# Designing a minibinder for TssJ

The target is TssJ, a type VI secretion system lipoprotein from Oceanobacter.

Target sequence: MKFITRYRLLSAALLSFALTSGCSVVTTVWKPFDQIRLIATEDVNPDGSGRSSPVQVRIYQLSSRTTFDNMSFDEIYFHGEELLSDELLSMDELILQPGESVLQKVPLTAKATHIAVVAAFRNLDASHWKFVYDIKSYGHYTHAVTISADDVLDGDPDTALQRKDPAEEKTSFREDTQS

Starting binder: MKKELIEILEEAVEELKNSKKFKKSKRSAEILDEYLEELYDEGAEDEDDREHKSDTLITLLRQFLYKYPKFKEIFKK

Structure prediction before any mutation:
């Protein structure tokens, strides 16, 4: 009934195995990348009347976060290429509409250690406009970043907005004292 | 003066859309075009909506607009 089909499956499996054995180089090693899921909330970047608006988001790939961490928004946004110098490996920009979610690929370079997400909010003085995270193991990681009304937050909206709640800090504090 | 502002915004949109860092995002270019098109709609139903859209473009184009002397003169007053 199926012995000829078994031969074809076995032959295809052997041929595929031989091809993969001869080309068993993992393709991700040749072109490694991470992914960032950027999620803008419905109330992102409000104007003076509380109306949400699109926000410009930048993704920086860095070989070190030390200089970046000590820079103002104006220094990063207007002078970042000069001031970061060889620590800046790449920068990409996009615009997110309220409620939009985007999956962005970040081709990694060998020196890359950190990714920074910067949002050009209307009200910079009252915002947390940047978030920096470590690149975990070379490639294959998807990191979620939430762009809320005036904050760039780590994680999906549910997780990120709960961290803003002081109750989460109180829970962590009690666990520390018990441990 | 309003017409001069729209022309400056149009030039800045083109500069952003053609930048190496930005041109990877077709969706972001569409957003800019949508907001710019709304500024040309002379049958505007809501002036507050039109002001919001122009302020939005100014915010999105911030890094390019300060390079235009005509833009700075318009906002000096």
């Amino acid at each position: 009934m199926k012995f000829i089909t078994r031969y074809r499956l076995l032959s295809a499996a052997l041929l595929s195995f031989a091809l993969t054995s001869g080309c068993s180089v993992v393709t991700t090693v040749w072109k490694p990348f991470d992914q960032i899921r950027l999620i803008a909330t419905e109330d992102v970047n409000p104007d003076g009347s509380g109306r949400s608006s699109p926000v410009q988001v930048r993704i920086y790939q860095l070989s070190s976060r030390t200089t970046f961490d000590n820079m103002s928004f104006d220094e990063i946004y207007f002078h970042g290429e000069e001031l970061l110098s060889d620590e800046l490996l790449s920068m990409d920009e996009l615009i997110l509409q309220p409620g939009e979610s985007v999956l962005q690929k970040v081709p990694l370079t060998a020196k890359a250690t950190h990714i920074a997400v910067v949002a050009a909010f209307r009200n910079l003085d009252a915002s947390h406009w940047k978030f920096v995270y470590d690149i975990k193991s070379y490639g294959h990681y998807t990191h979620a970043v939430t762009i809320s009304a005036d904050d760039v937050l780590d994680g999906d909206p549910d997780t990120a907005l709960q961290r803003k709640d002081p109750a989460e800090e109180k829970t962590s504090f009690r666990e520390d004292t018990q441990s | 003066m309003k017409k001069e502002l729209i022309e400056i915004l149009e030039e800045a949109v083109e500069e952003l859309k053609n930048s190496k860092k930005f041109k990877k995002s077709k969706r972001s270019a569409e957003i800019l075009d949508e907001y710019l098109e709304e500024l040309y709609d002379e049958g505007a139903e809501d002036e507050d909506d039109r002001e919001h859209k122009s302020d939005t473009l100014i915010t999105l184009l911030r890094q390019f607009l300060y390079k235009y002397p005509k833009f700075k003169e318009i906002f000096k007053k």

All structures and binding effects here are predictions from computer-modelled interfaces, not measurements.

## The binder's second and third helices

Suppose we claim that p.Arg27Lys with p.Lys53Phe would impair recognition of the target. True? Not true; predicted recognition improves. On the binder's second helix, Lys27 gives up arginine's salt bridge to target Glu100. On the third, position 53 had no steady contact, but Phe53 now rests against target Arg51. That packing may outweigh the lost bridge, though neither substitution is tested alone. Both carry forward.

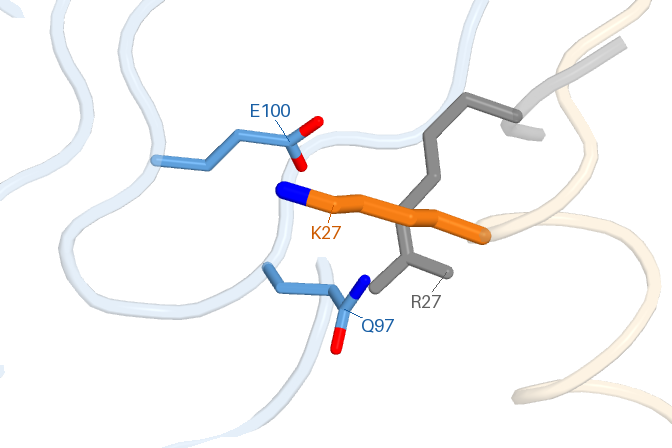
p.Arg27Lys near Gln97 and Glu100, with the old side chain gray, the new one orange and target residues blue. Here and below, any dashes link polar atoms that lie close in one sampled model; the text goes by what most predictions agree on, which may be fewer bonds.

How would you characterise the effect of p.Leu32Tyr with p.Gln63Trp? Strongly unfavourable: predicted binding suffers, and no reliable pose emerges. Leu32 lay against target Ile95, and Gln63 hydrogen-bonded to target Arg58. Either large aromatic replacement might crowd the interface.

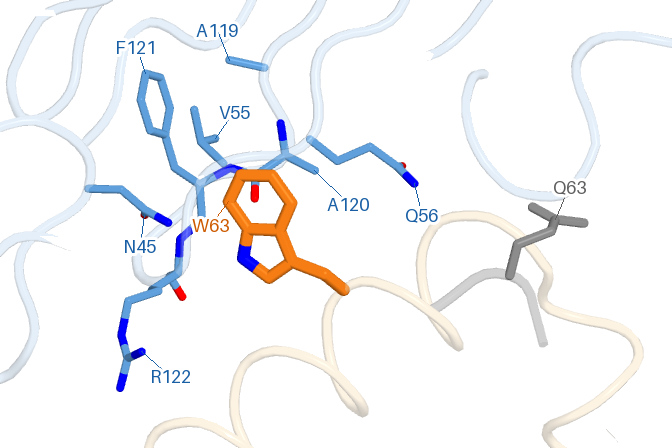
p.Gln63Trp overlaid on the earlier pose, near target Val55, Gln56 and Ala120.

Does p.Lys21Arg with p.Arg62Lys enhance binding? No, it reduces predicted binding. Arg21, in a binder loop, preserves lysine's contacts. Lys62 keeps target Tyr77 and Phe78 but loses Phe73, Ala120 and arginine's hydrogen bonds to the backbone of Ala120 and Phe121. The charge is unchanged, so arginine's reach and broad bonding group may matter in this pose.

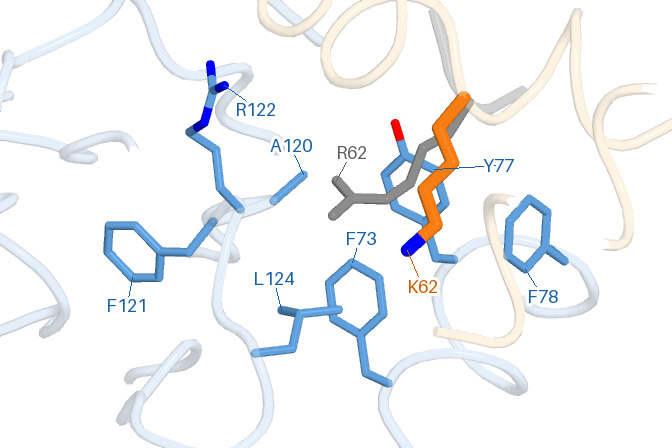
p.Arg62Lys beside target Tyr77, Phe78, Ala120 and Phe121.

Together, p.Lys24Leu, p.Glu30Asn, p.Gln63Val and p.Phe64Tyr would impair recognition. True? Not true; the model expects better recognition. Positions 24 and 30 make no steady contact before or after. Val63 trades a hydrogen bond to target Arg58 for packing on Gln56 and Tyr77. Where Phe64 had no steady partner, Tyr64 packs against target Gln56 and Glu93 and hydrogen-bonds to Gln56, plausibly through its added hydroxyl. The pose shifts, and Lys27 bonds to target Glu100 and the Ile95 backbone. All four substitutions join the best design so far.

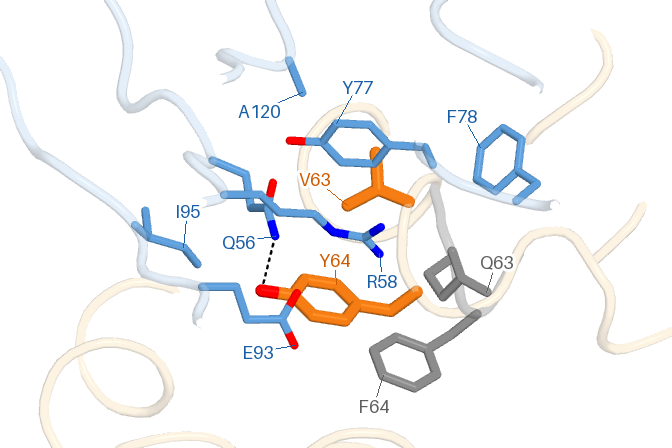
p.Gln63Val and p.Phe64Tyr among target Gln56, Arg58, Tyr77 and Glu93.

## Around target Pro54, Ile95 and Phe78

What effect do p.Lys27Tyr, p.Tyr35Leu, p.Leu60Pro and p.Tyr64Asp have together? A very unfavourable one: predicted binding falls, with no dependable pose. Lys27's salt bridge becomes impossible, and Tyr35's ring leaves target Pro54. Proline may distort the helix where Leu60 met target Pro54, Val55 and Ile95, while Asp64 could repel target Glu93.

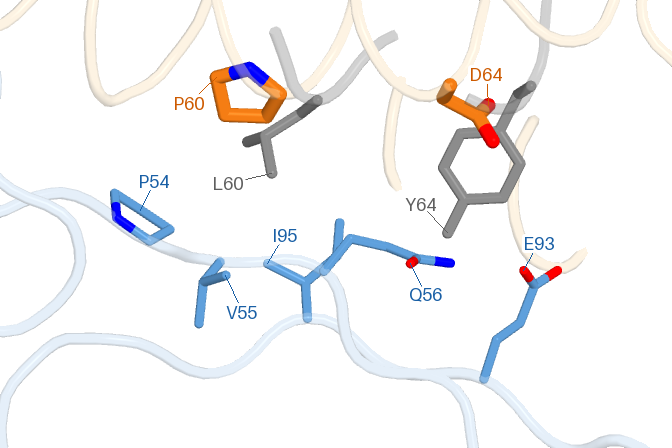
p.Leu60Pro and p.Tyr64Asp overlaid on the earlier pose, near target Pro54, Gln56, Glu93 and Ile95.

Does a variant with p.Lys3Glu, p.Ser25Asn, p.Tyr40Ile and p.Tyr66Ile bind better? No, predicted binding weakens. Positions 3 and 40 stay clear of the target, and Asn25 merely brushes target Leu94. In the loop after the third helix, Ile66 packs on target Phe78 as tyrosine did. These contacts leave the decline unexplained.

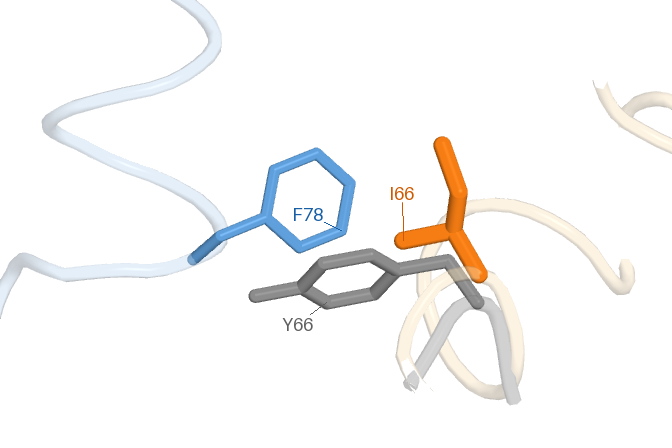
p.Tyr66Ile beside target Phe78.

Is it true that p.Leu60Tyr with p.Lys67His would impair recognition? True; predicted recognition is greatly impaired. Tyr60 keeps target Ile95 and reaches Gln56, but loses Pro54 and Val55. His67 settles against target Phe78, which lysine only grazed. The likelier problem is that a long, flat ring fits this nonpolar patch less well than leucine.

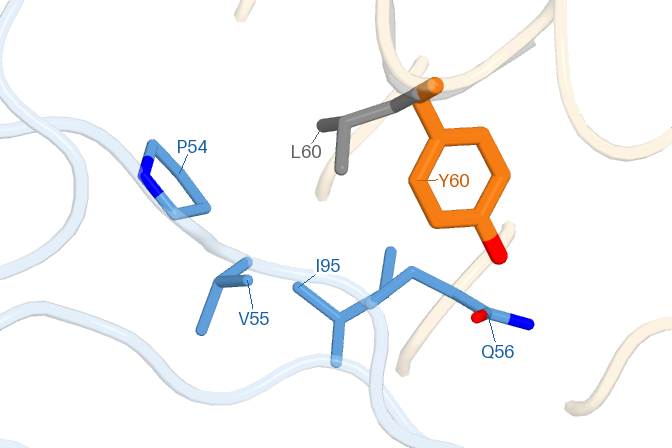
p.Leu60Tyr among target Pro54, Val55, Gln56 and Ile95.

How would you describe the effect of p.Phe22Asn, p.Ile31Val, p.Asp55Asn and p.Leu60Arg? Highly unfavourable for predicted binding, and the binder adopts a different pose. Arg60 retains only target Ile95, and Val31 loses isoleucine's hold on target Pro54, Ile95 and Gln97. Binder positions 22 and 55 have faint contacts at most, before and after. Nonpolar packing thins, and a charge at 60 probably suits the patch poorly.

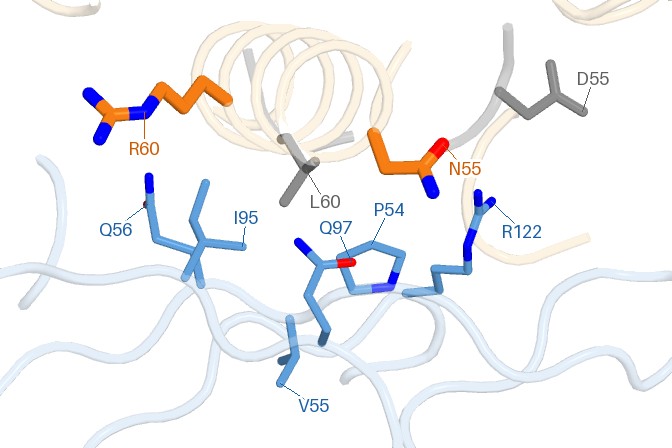
p.Leu60Arg and p.Asp55Asn near target Pro54, Ile95, Gln97 and Arg122.

Do p.Phe53Thr, p.Thr56Gln, p.Tyr64Glu and p.Tyr66Val enhance binding? No, they sharply reduce predicted binding. Binder Gln56 keeps target Pro54 but lacks threonine's hydrogen bond to Arg122. Glu64 loses all of tyrosine's contacts, perhaps repelled by target Glu93. Thr53 drops a faint touch on target Arg51, Val66 still meets Phe78, and the pose shifts.

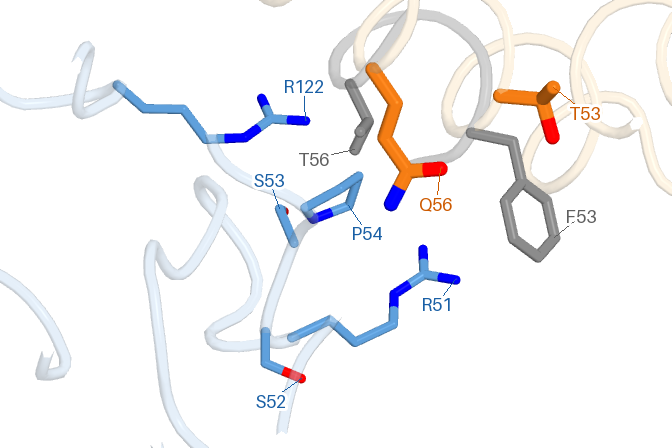
p.Thr56Gln and p.Phe53Thr near target Arg51, Pro54 and Arg122.

Combining p.Ser28Leu, p.Tyr35Glu, p.Thr59Lys and p.Val63Leu would impair recognition. True? True, and severely, in a prediction that yields no credible pose. Ser28 hydrogen-bonded to the target's Ile95 backbone and Val63 packed on its Gln56 and Tyr77, so leucine may be too bulky at either spot. Glu35 replaces the ring on target Pro54 with a charge, and Lys59 brings positive charge where threonine lay against target Arg122.

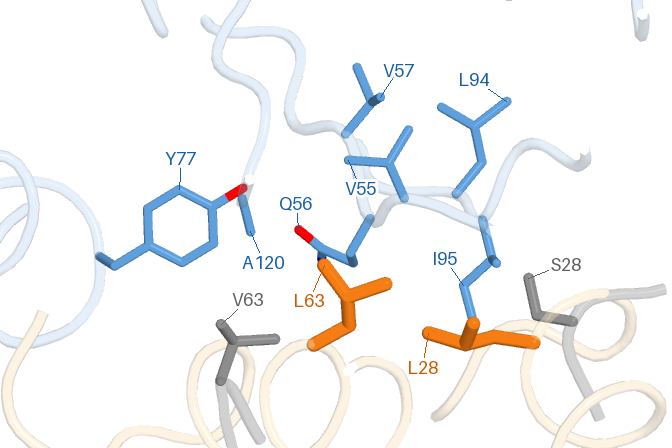
p.Val63Leu and p.Ser28Leu overlaid on the earlier pose, near target Gln56, Tyr77 and Ile95.

What do p.Phe53Met, p.Asp55Thr, p.Leu60Asp and p.Lys67Glu do to binding? Predicted binding suffers badly, and the model cannot settle on a pose. Binder residues 53, 55 and 67 only skimmed the target. Suspicion therefore falls on Asp60, which would put a short, charged side chain against nonpolar target Pro54, Val55 and Ile95.

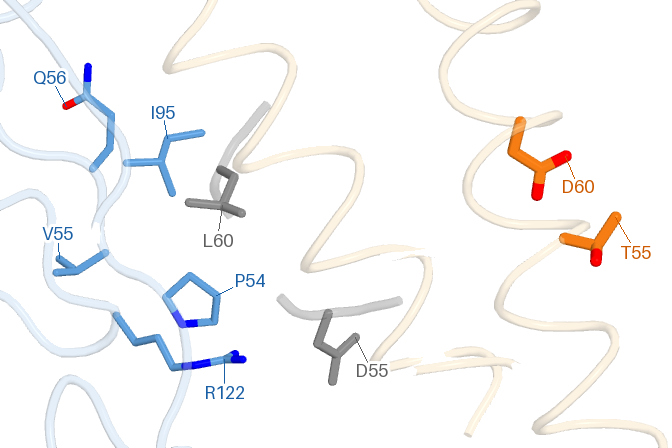
p.Leu60Asp and p.Asp55Thr overlaid on the earlier pose, near target Pro54, Val55, Ile95 and Arg122.

Does the variant with p.Ile31Thr, p.Glu34Gln, p.Tyr35Phe and p.Phe53Ile enhance binding? No, predicted binding is about the same. Phe35 still packs on target Pro54, suggesting that the hydroxyl is dispensable. Thr31 keeps only target Ile95, Gln34 still grazes Gln97, and Ile53 loses a light touch on Arg51. New hydrogen bonds from binder Ser25 to target Glu93 may offset the losses. The best design so far stays unchanged.

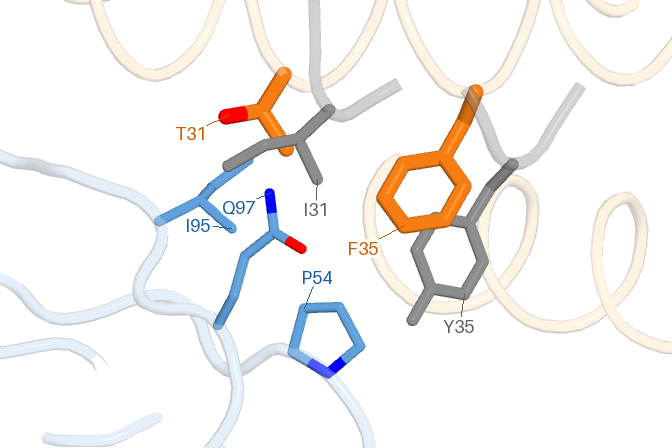
p.Ile31Thr and p.Tyr35Phe beside target Pro54, Ile95 and Gln97.

## Along the binder's third helix

Would it be true to say that p.Lys27Arg, p.Ala29Leu, p.Phe53Lys and p.Val63Gln impair recognition? It would; predicted recognition drops steeply. Yet Arg27 keeps lysine's bonds, and Gln63 keeps valine's partners while adding target Ala120. Leu29 and Lys53 make no steady contact. Elsewhere, Ile31 loses target Pro54 and Leu60 loses Val55, but the contacts hardly account for so large a fall.

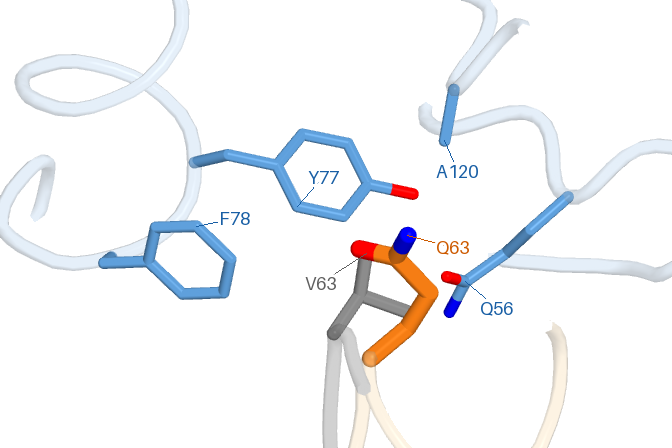
p.Val63Gln among target Gln56, Tyr77, Phe78 and Ala120.

How would you characterise p.Leu32Met with p.Asp49Asn, p.Arg62Met and p.Val63Glu? Strongly unfavourable for predicted binding. Met32 retains target Ile95, and Met62 packs on Phe78, which arginine now only brushed. Asn49 turns a salt bridge with target Arg51 into a hydrogen bond. Glu63 leaves target Gln56 and Tyr77 for Phe78 and a salt bridge with Arg58. Meanwhile, Leu60 loses target Pro54 and Tyr64 its hydrogen bond, so the new bridge may come at the expense of central contacts.

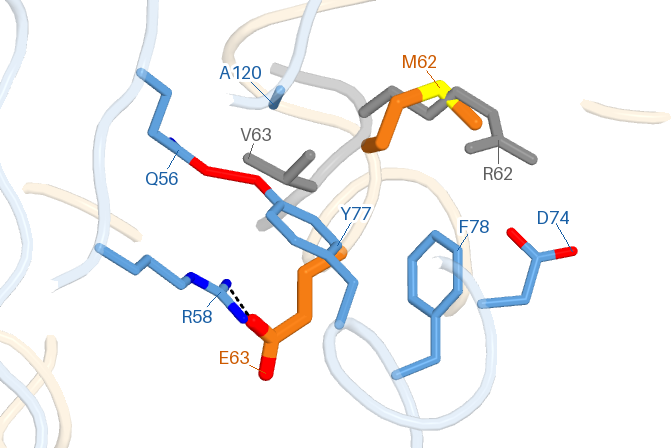
p.Val63Glu and p.Arg62Met near target Arg58, Tyr77 and Phe78.

Does p.His52Glu with p.Arg62Val enhance binding? No, predicted binding is far weaker, with no trustworthy pose. His52 hydrogen-bonded to target Asp47 and packed on Arg51 and Ser53; glutamate would set one negative charge against another. Arg62 only grazed target Asp74 and Phe78, making position 52 the likelier cause, although valine also favors helices less.

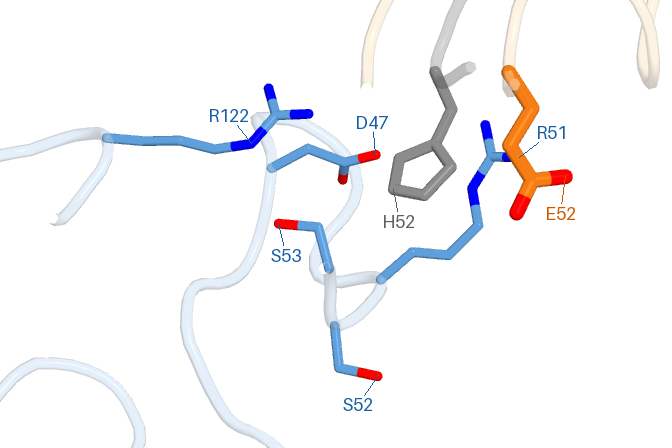
p.His52Glu near target Asp47, Arg51 and Ser53.

## What TssJ asks of a binder

The best design overall comes from the fourth step. It carries p.Lys24Leu, p.Arg27Lys, p.Glu30Asn, p.Lys53Phe, p.Gln63Val and p.Phe64Tyr, and its confidently modelled interface is predicted to bind better than the starting one.

Its sequence: MKKELIEILEEAVEELKNSKKFKLSKKSANILDEYLEELYDEGAEDEDDREHFSDTLITLLRVYLYKYPKFKEIFKK

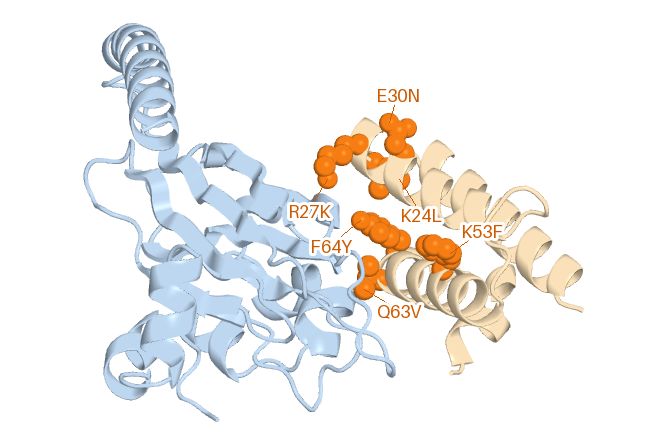
The final complex, with the target pale blue, the binder pale orange and the changed side chains as orange spheres.

Substitutions always came in groups, so individual preferences are inferences. The predictions favor nonpolar cover for target Pro54, Val55 and Ile95, centred on binder Leu60 and supported by Ile31, Leu32 and an aromatic ring at 35. Nearby, they favor compact Val63 against target Gln56 and Tyr77, Tyr64 against Gln56 and Glu93, and Tyr66 on Phe78.

Polar partners surround this patch: binder Lys27 for target Glu100, small Ser28 for the Ile95 backbone, Asp49 for Arg51, His52 for Asp47, and Thr56 and Thr59 for Arg122.

The predictions argue against charge, proline or tyrosine at binder position 60, acidic residues at 52 and 64, and extra bulk at 28 and 63. They do not reward a new salt bridge when central packing is lost along with it.